# A nanobody against Pseudomonas prophage PssSM-02

The binder covers a largely helical surface on its target, a protein from the Pseudomonas prophage PssSM-02, where hydrophobic and charged side chains lie close together. All structures and outcomes here are computed predictions, untested by experiment.

Target sequence: MGQRQTQILKHDLKAVAEDLKWASVDLVQIAERLRGTENESDAWAILRIVGVLINGEDRLSKYAAEVKSGRIARSKA

Starting nanobody: QVQLVESGGGMVQPGGSLRLSCAASGFTFRSYFMSWVRRAPGKGPEWVSVIAPGVDITSYADSVEGRFTISRDNAKNTLYLQMNSLKPEDTALYYCARDAGNSLEFEYDYWGQGTQVTVSS

Co-folded model of the target and the binder:
């Protein structure tokens, strides 16, 4: 019971981390198109948002690893 | 505990080269903007260069562009600054700085102890 719910939690954490990763990839591509133009400052603002997303991806991946190792679990509902 | 340790400074003649290193620990290095900042004698801090997280997108102060190259090795958690064509005005204590990563403006939350670069005849 709690093992199934814990496995779902691990999957969800990894899925959100992956979404953040791919969002950051897309934003980097947009920022690269803006660099060297009149919109240089917007490119760097986007890259700061990329940093936030990569940090979030990292934290969620660490929580997923803790679920896998058994340090985080869901109780039976 | 976040730690940043700079090394590679030294004395060099004008026109010479140095490569600075910054060893990072206690955080996910690849997810942060990292910068080099220098402080010349009697002056406040001057931003030198920045590198974006996860990619090799970089920017430089006008005074060093074309002469300095920032890079990172995320596998080794190490930031680098290759300094070529050094000038006396590059004499400074060079710091590795981590951006806080929680705002849209650069705000450095951790600094190393610095490594001294001295350019003189």
């Amino acid at each position: 019971m709690g093992q199934r719910q814990t496995q779902i939690l691990k999957h969800d954490l990894k899925a959100v981390a992956e979404d953040l990763k791919w969002a950051s990839v897309d934003l980097v591509q947009i920022a690269e198109r803006l660099r060297g133009t009149e919109n240089e400052s917007d490119a760097w603002a986007i890259l700061r948002i990329v940093g936030v997303l990569i940090n979030g991806e990292d934290r969620l991946s660490k929580y997923a690893a803790e679920v896998k190792s058994g340090r985080i679990a869901r109780s039976k509902a | 505990q976040v730690q940043l340790v700079e090394s590679g400074g030294g004395m060099v003649q004008p026109g010479g080269s140095l490569r600075l290193s910054c060893a990072a620990s206690g955080f996910t290095f690849r997810s942060y903007f990292m910068s080099w900042v220098r402080r010349a004698p009697g002056k406040g801090p001057e931003w030198v260069s920045v590198i974006a997280p996860g990619v090799d997108i970089t920017s430089y102060a006008d005074s060093v562009e074309g002469r300095f190259t920032i890079s990172r090795d995320n596998a080794k958690n190490t930031l680098y600054l290759q300094m070529n064509s050094l000038k006396p005005e590059d004499t400074a204590l060079y710091y590795c700085a981590r951006d806080a990563g929680n705002s849209l403006e650069f705000e450095y939350d951790y600094w190393g102890q610095g490594t001294q670069v001295t350019v003189s005849s």

Numbering runs sequentially along each chain, not by an antibody scheme. Each variant is built from and compared with the reference, the best design so far.

## CDR1 and CDR3 along the target helix

Are D99S and L104Y together enhancing, neutral or detrimental for affinity? Enhancing, the prediction says. In the binder's CDR3 loop, Ser99 gives up a salt bridge to target Arg48. Leu104 touched target Ile49 and made a backbone hydrogen bond to Arg48, whereas Tyr104 lies against target Trp44. Aromatic packing may outweigh the lost bonds, though neither replacement is tested alone. Both carry forward.

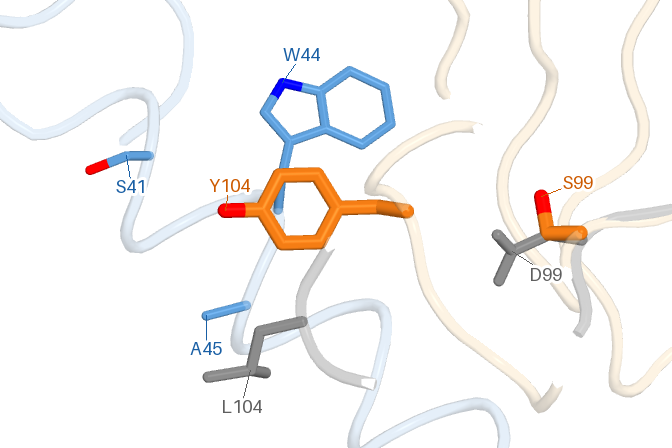
L104Y and D99S near target Ser41, Trp44 and Ala45, with old side chains gray, new ones orange and target residues blue. The close-ups each come from a single predicted structure, whose polar contacts are dashed; the discussion ignores those that don't recur across predictions.

Is the R30L, F33R variant a weaker or stronger partner? Much weaker, as modelled, with no reliable placement on the target. In CDR1, Arg30 paired with target Glu57, and Phe33 rested on target Trp44, Leu47 and Arg48. Leucine cannot form that salt bridge, and an arginine at 33 may repel Arg48.

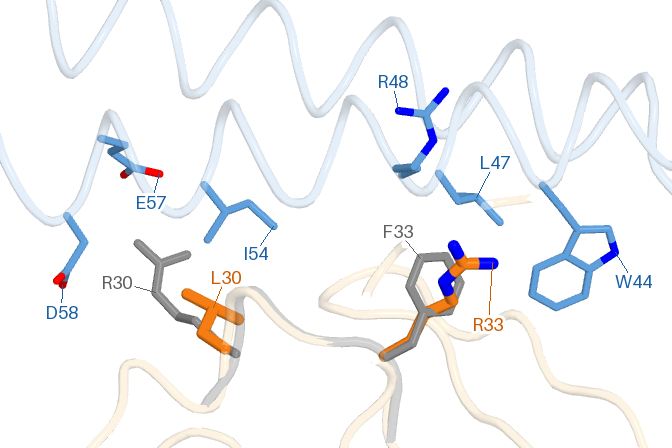
F33R and R30L overlaid near target Trp44, Leu47, Arg48 and Glu57.

What happens to binding with F33D and S103F? It is predicted to improve. Asp33 trades broad aromatic packing for a salt bridge to target Arg48. Where Ser103 only grazed that arginine, Phe103 makes a backbone hydrogen bond to it and also covers target Ala45, Ile49 and Val52. Charge pairing and hydrophobic burial may both contribute. This becomes the reference.

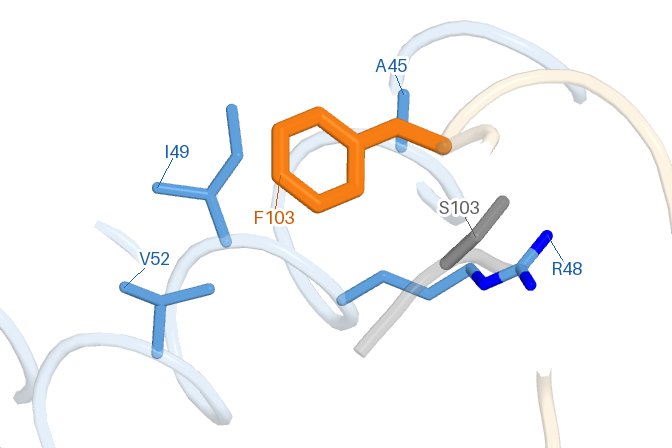
S103F beside target Ala45, Arg48, Ile49 and Val52.

Would R30H with E107D compromise the binder's hold? Yes, severely, by prediction, and no dependable complex emerges. Arg30 leaned on target Ile54, which the shorter histidine may not reach. Glu107 in CDR3 had no consistent target contact, so its part is unclear.

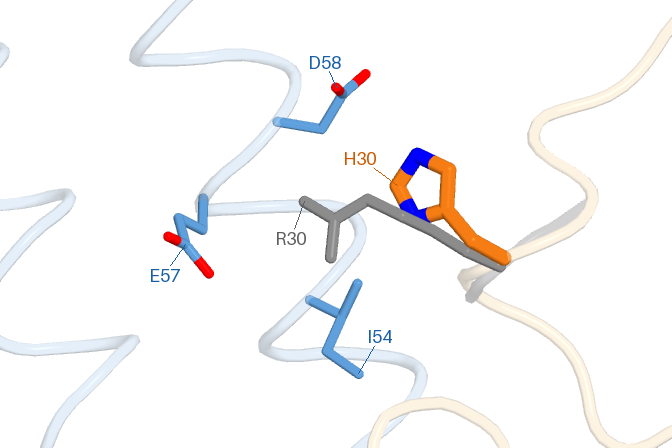
R30H overlaid near target Ile54, Glu57 and Asp58.

## CDR2 and its neighbouring loops

How should A52W with E105D be classed? As strongly detrimental to predicted affinity. In CDR2, Trp52 touches target Trp44 and Leu47 just as alanine did, and CDR3's Asp105 keeps a backbone hydrogen bond to target Arg48. However, binder Pro53 loses Leu47 and binder Ile57 loses Trp44, suggesting that the large ring displaces its neighbours.

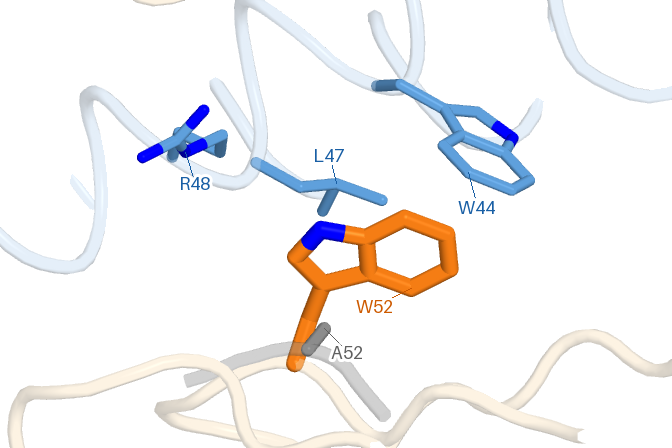
A52W beside target Trp44, Leu47 and Arg48.

Do R30Y and A52I make a weaker or stronger partner? Far weaker, the prediction suggests, leaving the bound position uncertain. Branched isoleucine may crowd the spot where Ala52 met target Trp44 and Leu47, while tyrosine removes a flexible, positive side chain beside target Ile54.

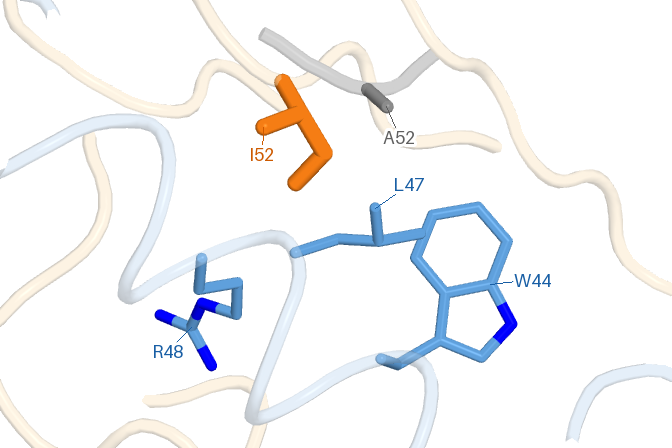
A52I with target Trp44, Leu47 and Arg48.

What happens if we go with V55F and F103S? Predicted binding gets weaker. Phe55 in CDR2 keeps valine's contact with target Val28 and adds target Val50, and binder Arg30 gains a salt bridge to target Asp58. But of Phe103's contacts, serine retains only target Ala45. Uncovering that hydrophobic patch probably costs more than the gains repay.

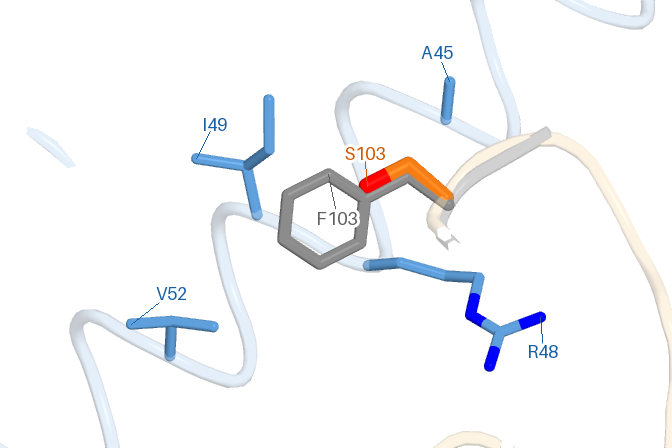
F103S beside target Ala45, Arg48, Ile49 and Val52.

Would D33W and T58F loosen the hold? Yes, a large loss is predicted, without a trustworthy bound structure. Tryptophan removes Asp33's salt bridge to target Arg48 and may be too bulky there. Thr58 in CDR2 bonded to target Arg35 through the backbone, so that contact says little about phenylalanine's effect.

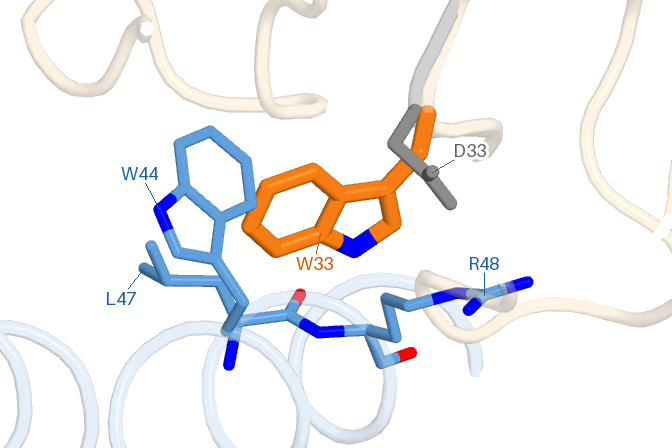
D33W overlaid near target Trp44, Leu47 and Arg48.

## The ends of the helical patch

Is R30P with F103V enhancing, neutral or detrimental? Highly detrimental to computed affinity, and the binder finds no convincing position. Proline constrains the CDR1 backbone and lacks arginine's reach over target Ile54. Valine remains hydrophobic but may be too short to span target Ala45, Ile49 and Val52 as Phe103 did.

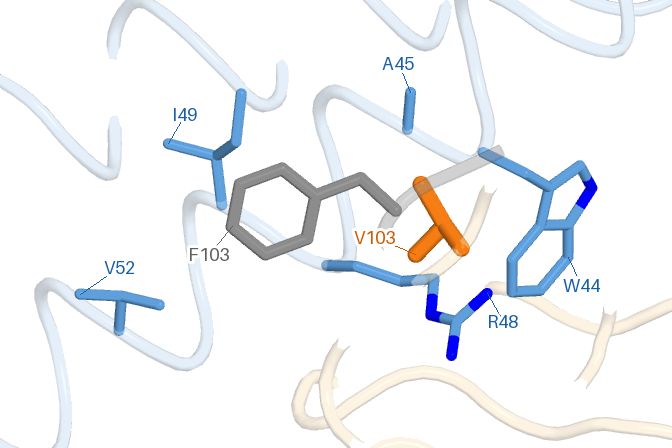
F103V overlaid near target Ala45, Arg48, Ile49 and Val52.

Is the R30K, E107R variant weaker or stronger? Much weaker, by prediction, with its placement unresolved. Lysine keeps Arg30's charge beside target Ile54 but lacks its flat guanidinium group. E107R reverses a charge that had no lasting target contact and might disturb CDR3 itself. The contacts do not settle which matters.

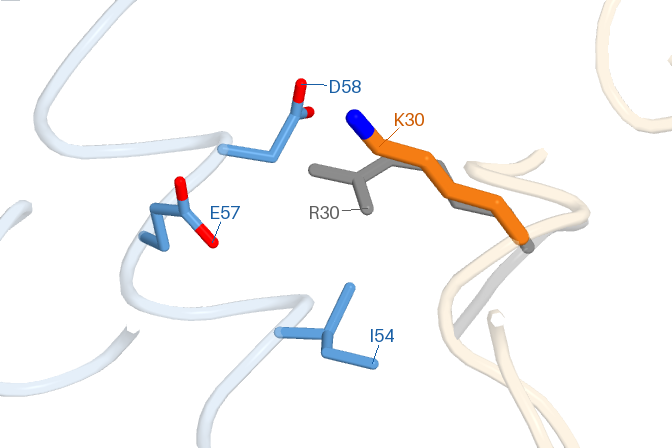
R30K beside target Ile54, Glu57 and Asp58.

What do S31N and Y104F do to binding? It is expected to weaken sharply, and no clear binding mode remains. Ser31 in CDR1 sat against target Gly51, Ile54 and Asn55, where asparagine may not fit. In the reference, Tyr104 lies on target Ser41, Asp42 and Ala45 and hydrogen-bonds to Asp42. Phenylalanine keeps the ring but has no hydroxyl to offer.

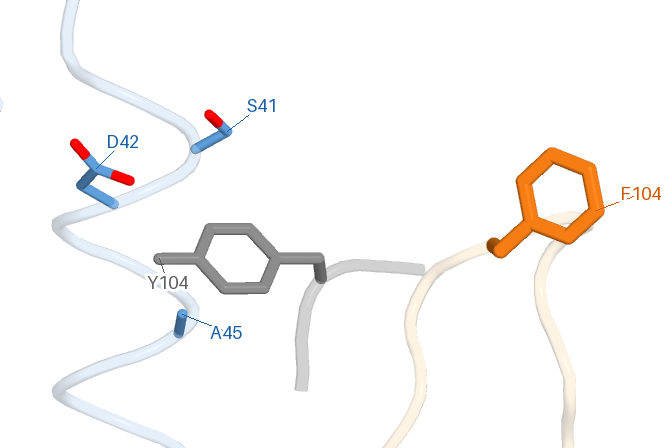
Y104F overlaid near target Ser41, Asp42 and Ala45.

## Around target Arg48 and Gly51

Would D33L, P53N, S99D and F103L compromise the hold? Unlikely; it is predicted to tighten. The salt bridge to target Arg48 passes from binder position 33 to Asp99, while Leu33 nestles against target Trp44, Leu47 and Arg48. Asn53 meets target Ile54 instead of Leu47 and Gly51. Leu103 covers less than phenylalanine but keeps target Ala45, Ile49 and the backbone bond to Arg48. Combining hydrophobic packing at 33, a nearby acid and a covered patch at 103 may explain the gain. All four replacements enter the reference.

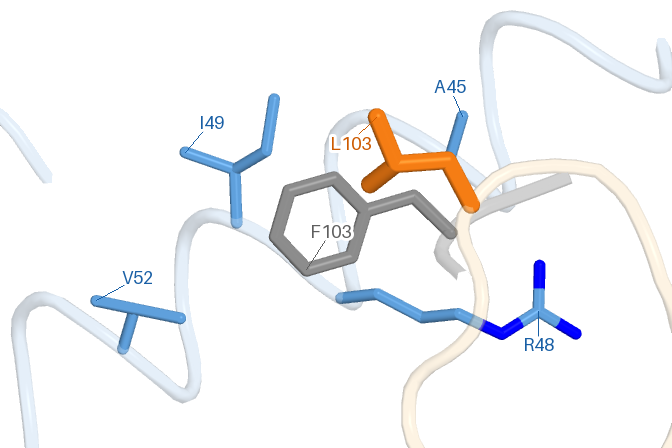
F103L beside target Ala45, Arg48, Ile49 and Val52.

How does S31T with D99S rate for affinity? Strongly detrimental, as computed. Thr31 touches target Asn55 but loses serine's hydrogen bond to it and the contacts with target Gly51 and Ile54. Salt bridges from binder Asp99 to target Arg48 and from binder Arg30 to target Glu57 also disappear. Since D99S appeared earlier in an improved variant, crowding at 31 is a plausible cause, though the acid's value may depend on its surroundings.

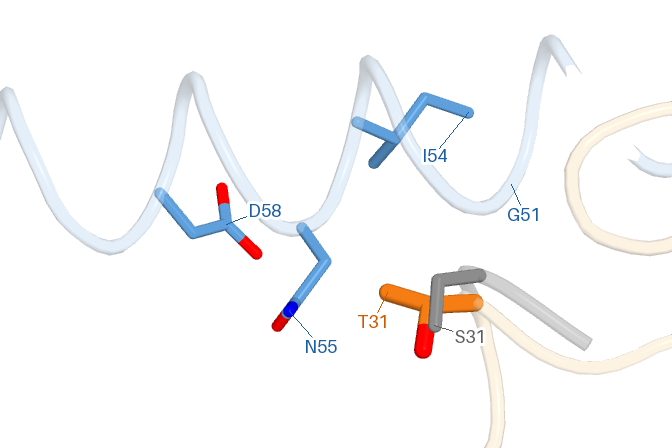
S31T beside target Gly51, Ile54, Asn55 and Asp58.

Is a binder with R30W, S31H, S59F and F106E weaker or stronger? Far weaker, as modelled, and it cannot be placed with confidence. Tryptophan cannot keep Arg30's salt bridges to target Glu57 and Asp58, and histidine may overfill Ser31's niche. Glutamate removes the CDR3 ring that lay on target Trp44 and Arg48. Ser59 in CDR2 only brushed the target, so its role is harder to judge.

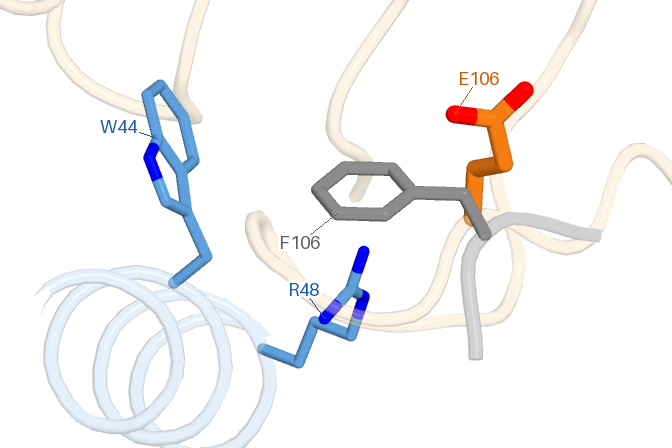
F106E overlaid near target Trp44 and Arg48.

What happens with S31N and G101E? Predicted binding falls steeply. Asn31 still hydrogen-bonds to target Asn55 but leaves Gly51 and Ile54, and binder Arg30 again loses target Glu57. Glu101 in CDR3, like the glycine, hardly reaches target Arg48. As with threonine, a larger residue at 31 seems to shift CDR1.

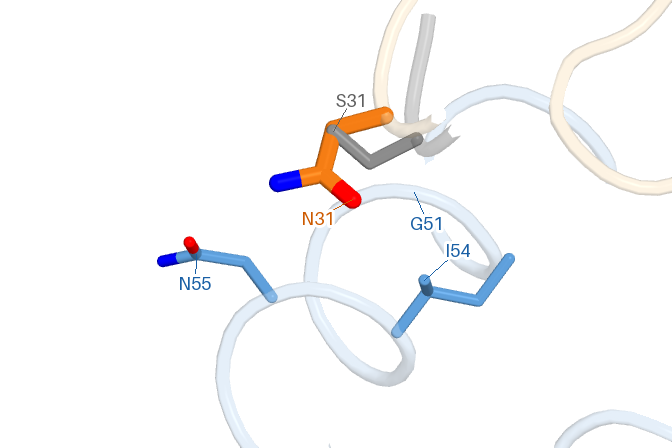
S31N beside target Gly51, Ile54 and Asn55.

## CDR2 and the rim of the interface

Would A52V, N53Y, S59E and L103W weaken the hold? Yes, greatly, according to the prediction. Val52 adds target Trp44, Tyr53 adds target Val50, and Trp103 keeps leucine's contacts. Glu59 gains a salt bridge to target Arg35 but sits near the like-charged target Glu40. Meanwhile, binder Leu33 loses target Leu47, and binder Val50 and Ile57 lose Trp44. Extra bulk and repulsion may unsettle the central packing.

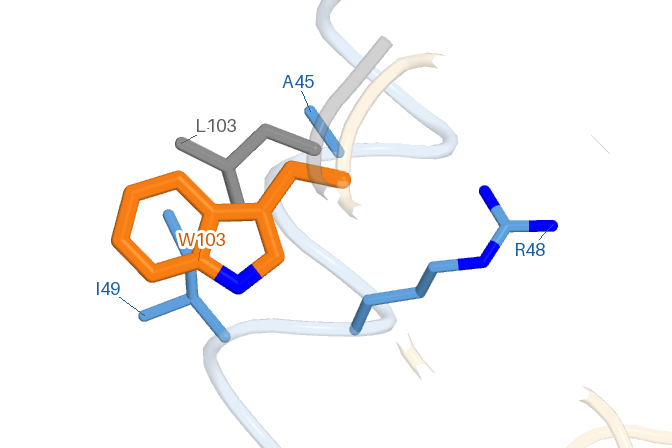
L103W beside target Ala45, Arg48 and Ile49.

Are S31H, N53Y, D56R and Y104Q enhancing, neutral or detrimental? Very detrimental to predicted affinity, with no credible complex. His31 and Tyr53 put rings where smaller residues met target Ile54, possibly crowding it, and glutamine removes the tyrosine that bonded to target Asp42. Asp56 in CDR2 had no stable target contact, leaving the effect of its charge reversal unexplained.

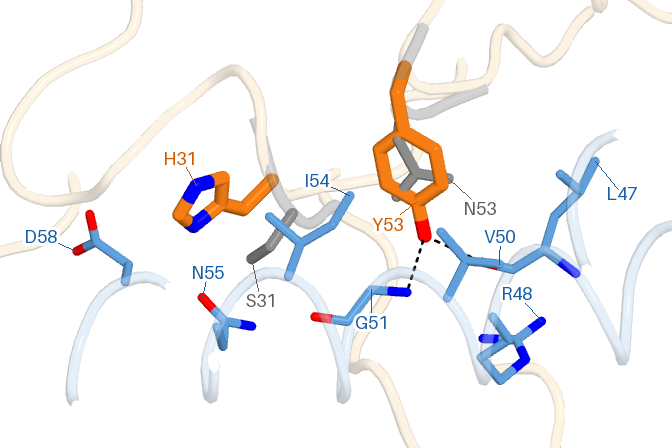
N53Y and S31H near target Val50, Gly51, Ile54 and Asn55.

## The whole interface

The best design is the variant made with D33L, P53N, S99D and F103L. It differs from the start by F33L, P53N, S103L and L104Y and is predicted to bind far better, with moderate confidence in the modelled interface.

Final nanobody: QVQLVESGGGMVQPGGSLRLSCAASGFTFRSYLMSWVRRAPGKGPEWVSVIANGVDITSYADSVEGRFTISRDNAKNTLYLQMNSLKPEDTALYYCARDAGNLYEFEYDYWGQGTQVTVSS

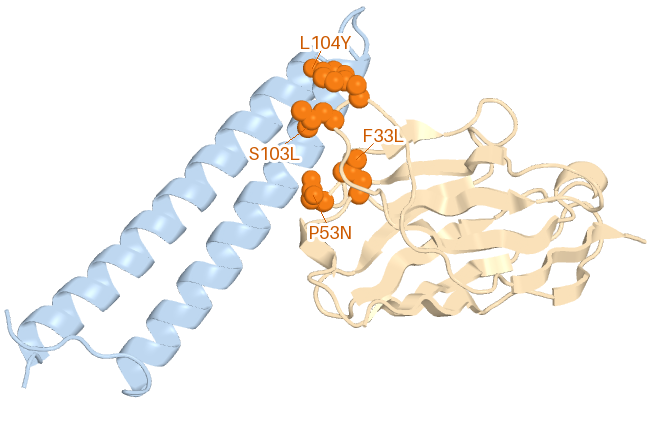
The final complex, with the target pale blue, the binder pale orange and side chains that differ from the start as orange spheres.

What does this target want from a binder? The predictions favor hydrophobic packing on target Trp44 and Leu47, shared among binder Leu33, Val50, Ala52, Ile57 and Phe106, with an acid such as Asp99 beside target Arg48. In CDR3, they favor leucine or phenylalanine at 103 over target Ala45 and Ile49, and tyrosine at 104 near target Asp42. In CDR1, they favor Arg30 facing target Glu57 and Asp58, and a small serine at 31 against target Gly51.

They disfavor replacing binder Arg30, enlarging 31 or 52, putting arginine or tryptophan at 33, and shrinking 103 to serine or valine. Because every variant combines replacements, each of these preferences remains an inference.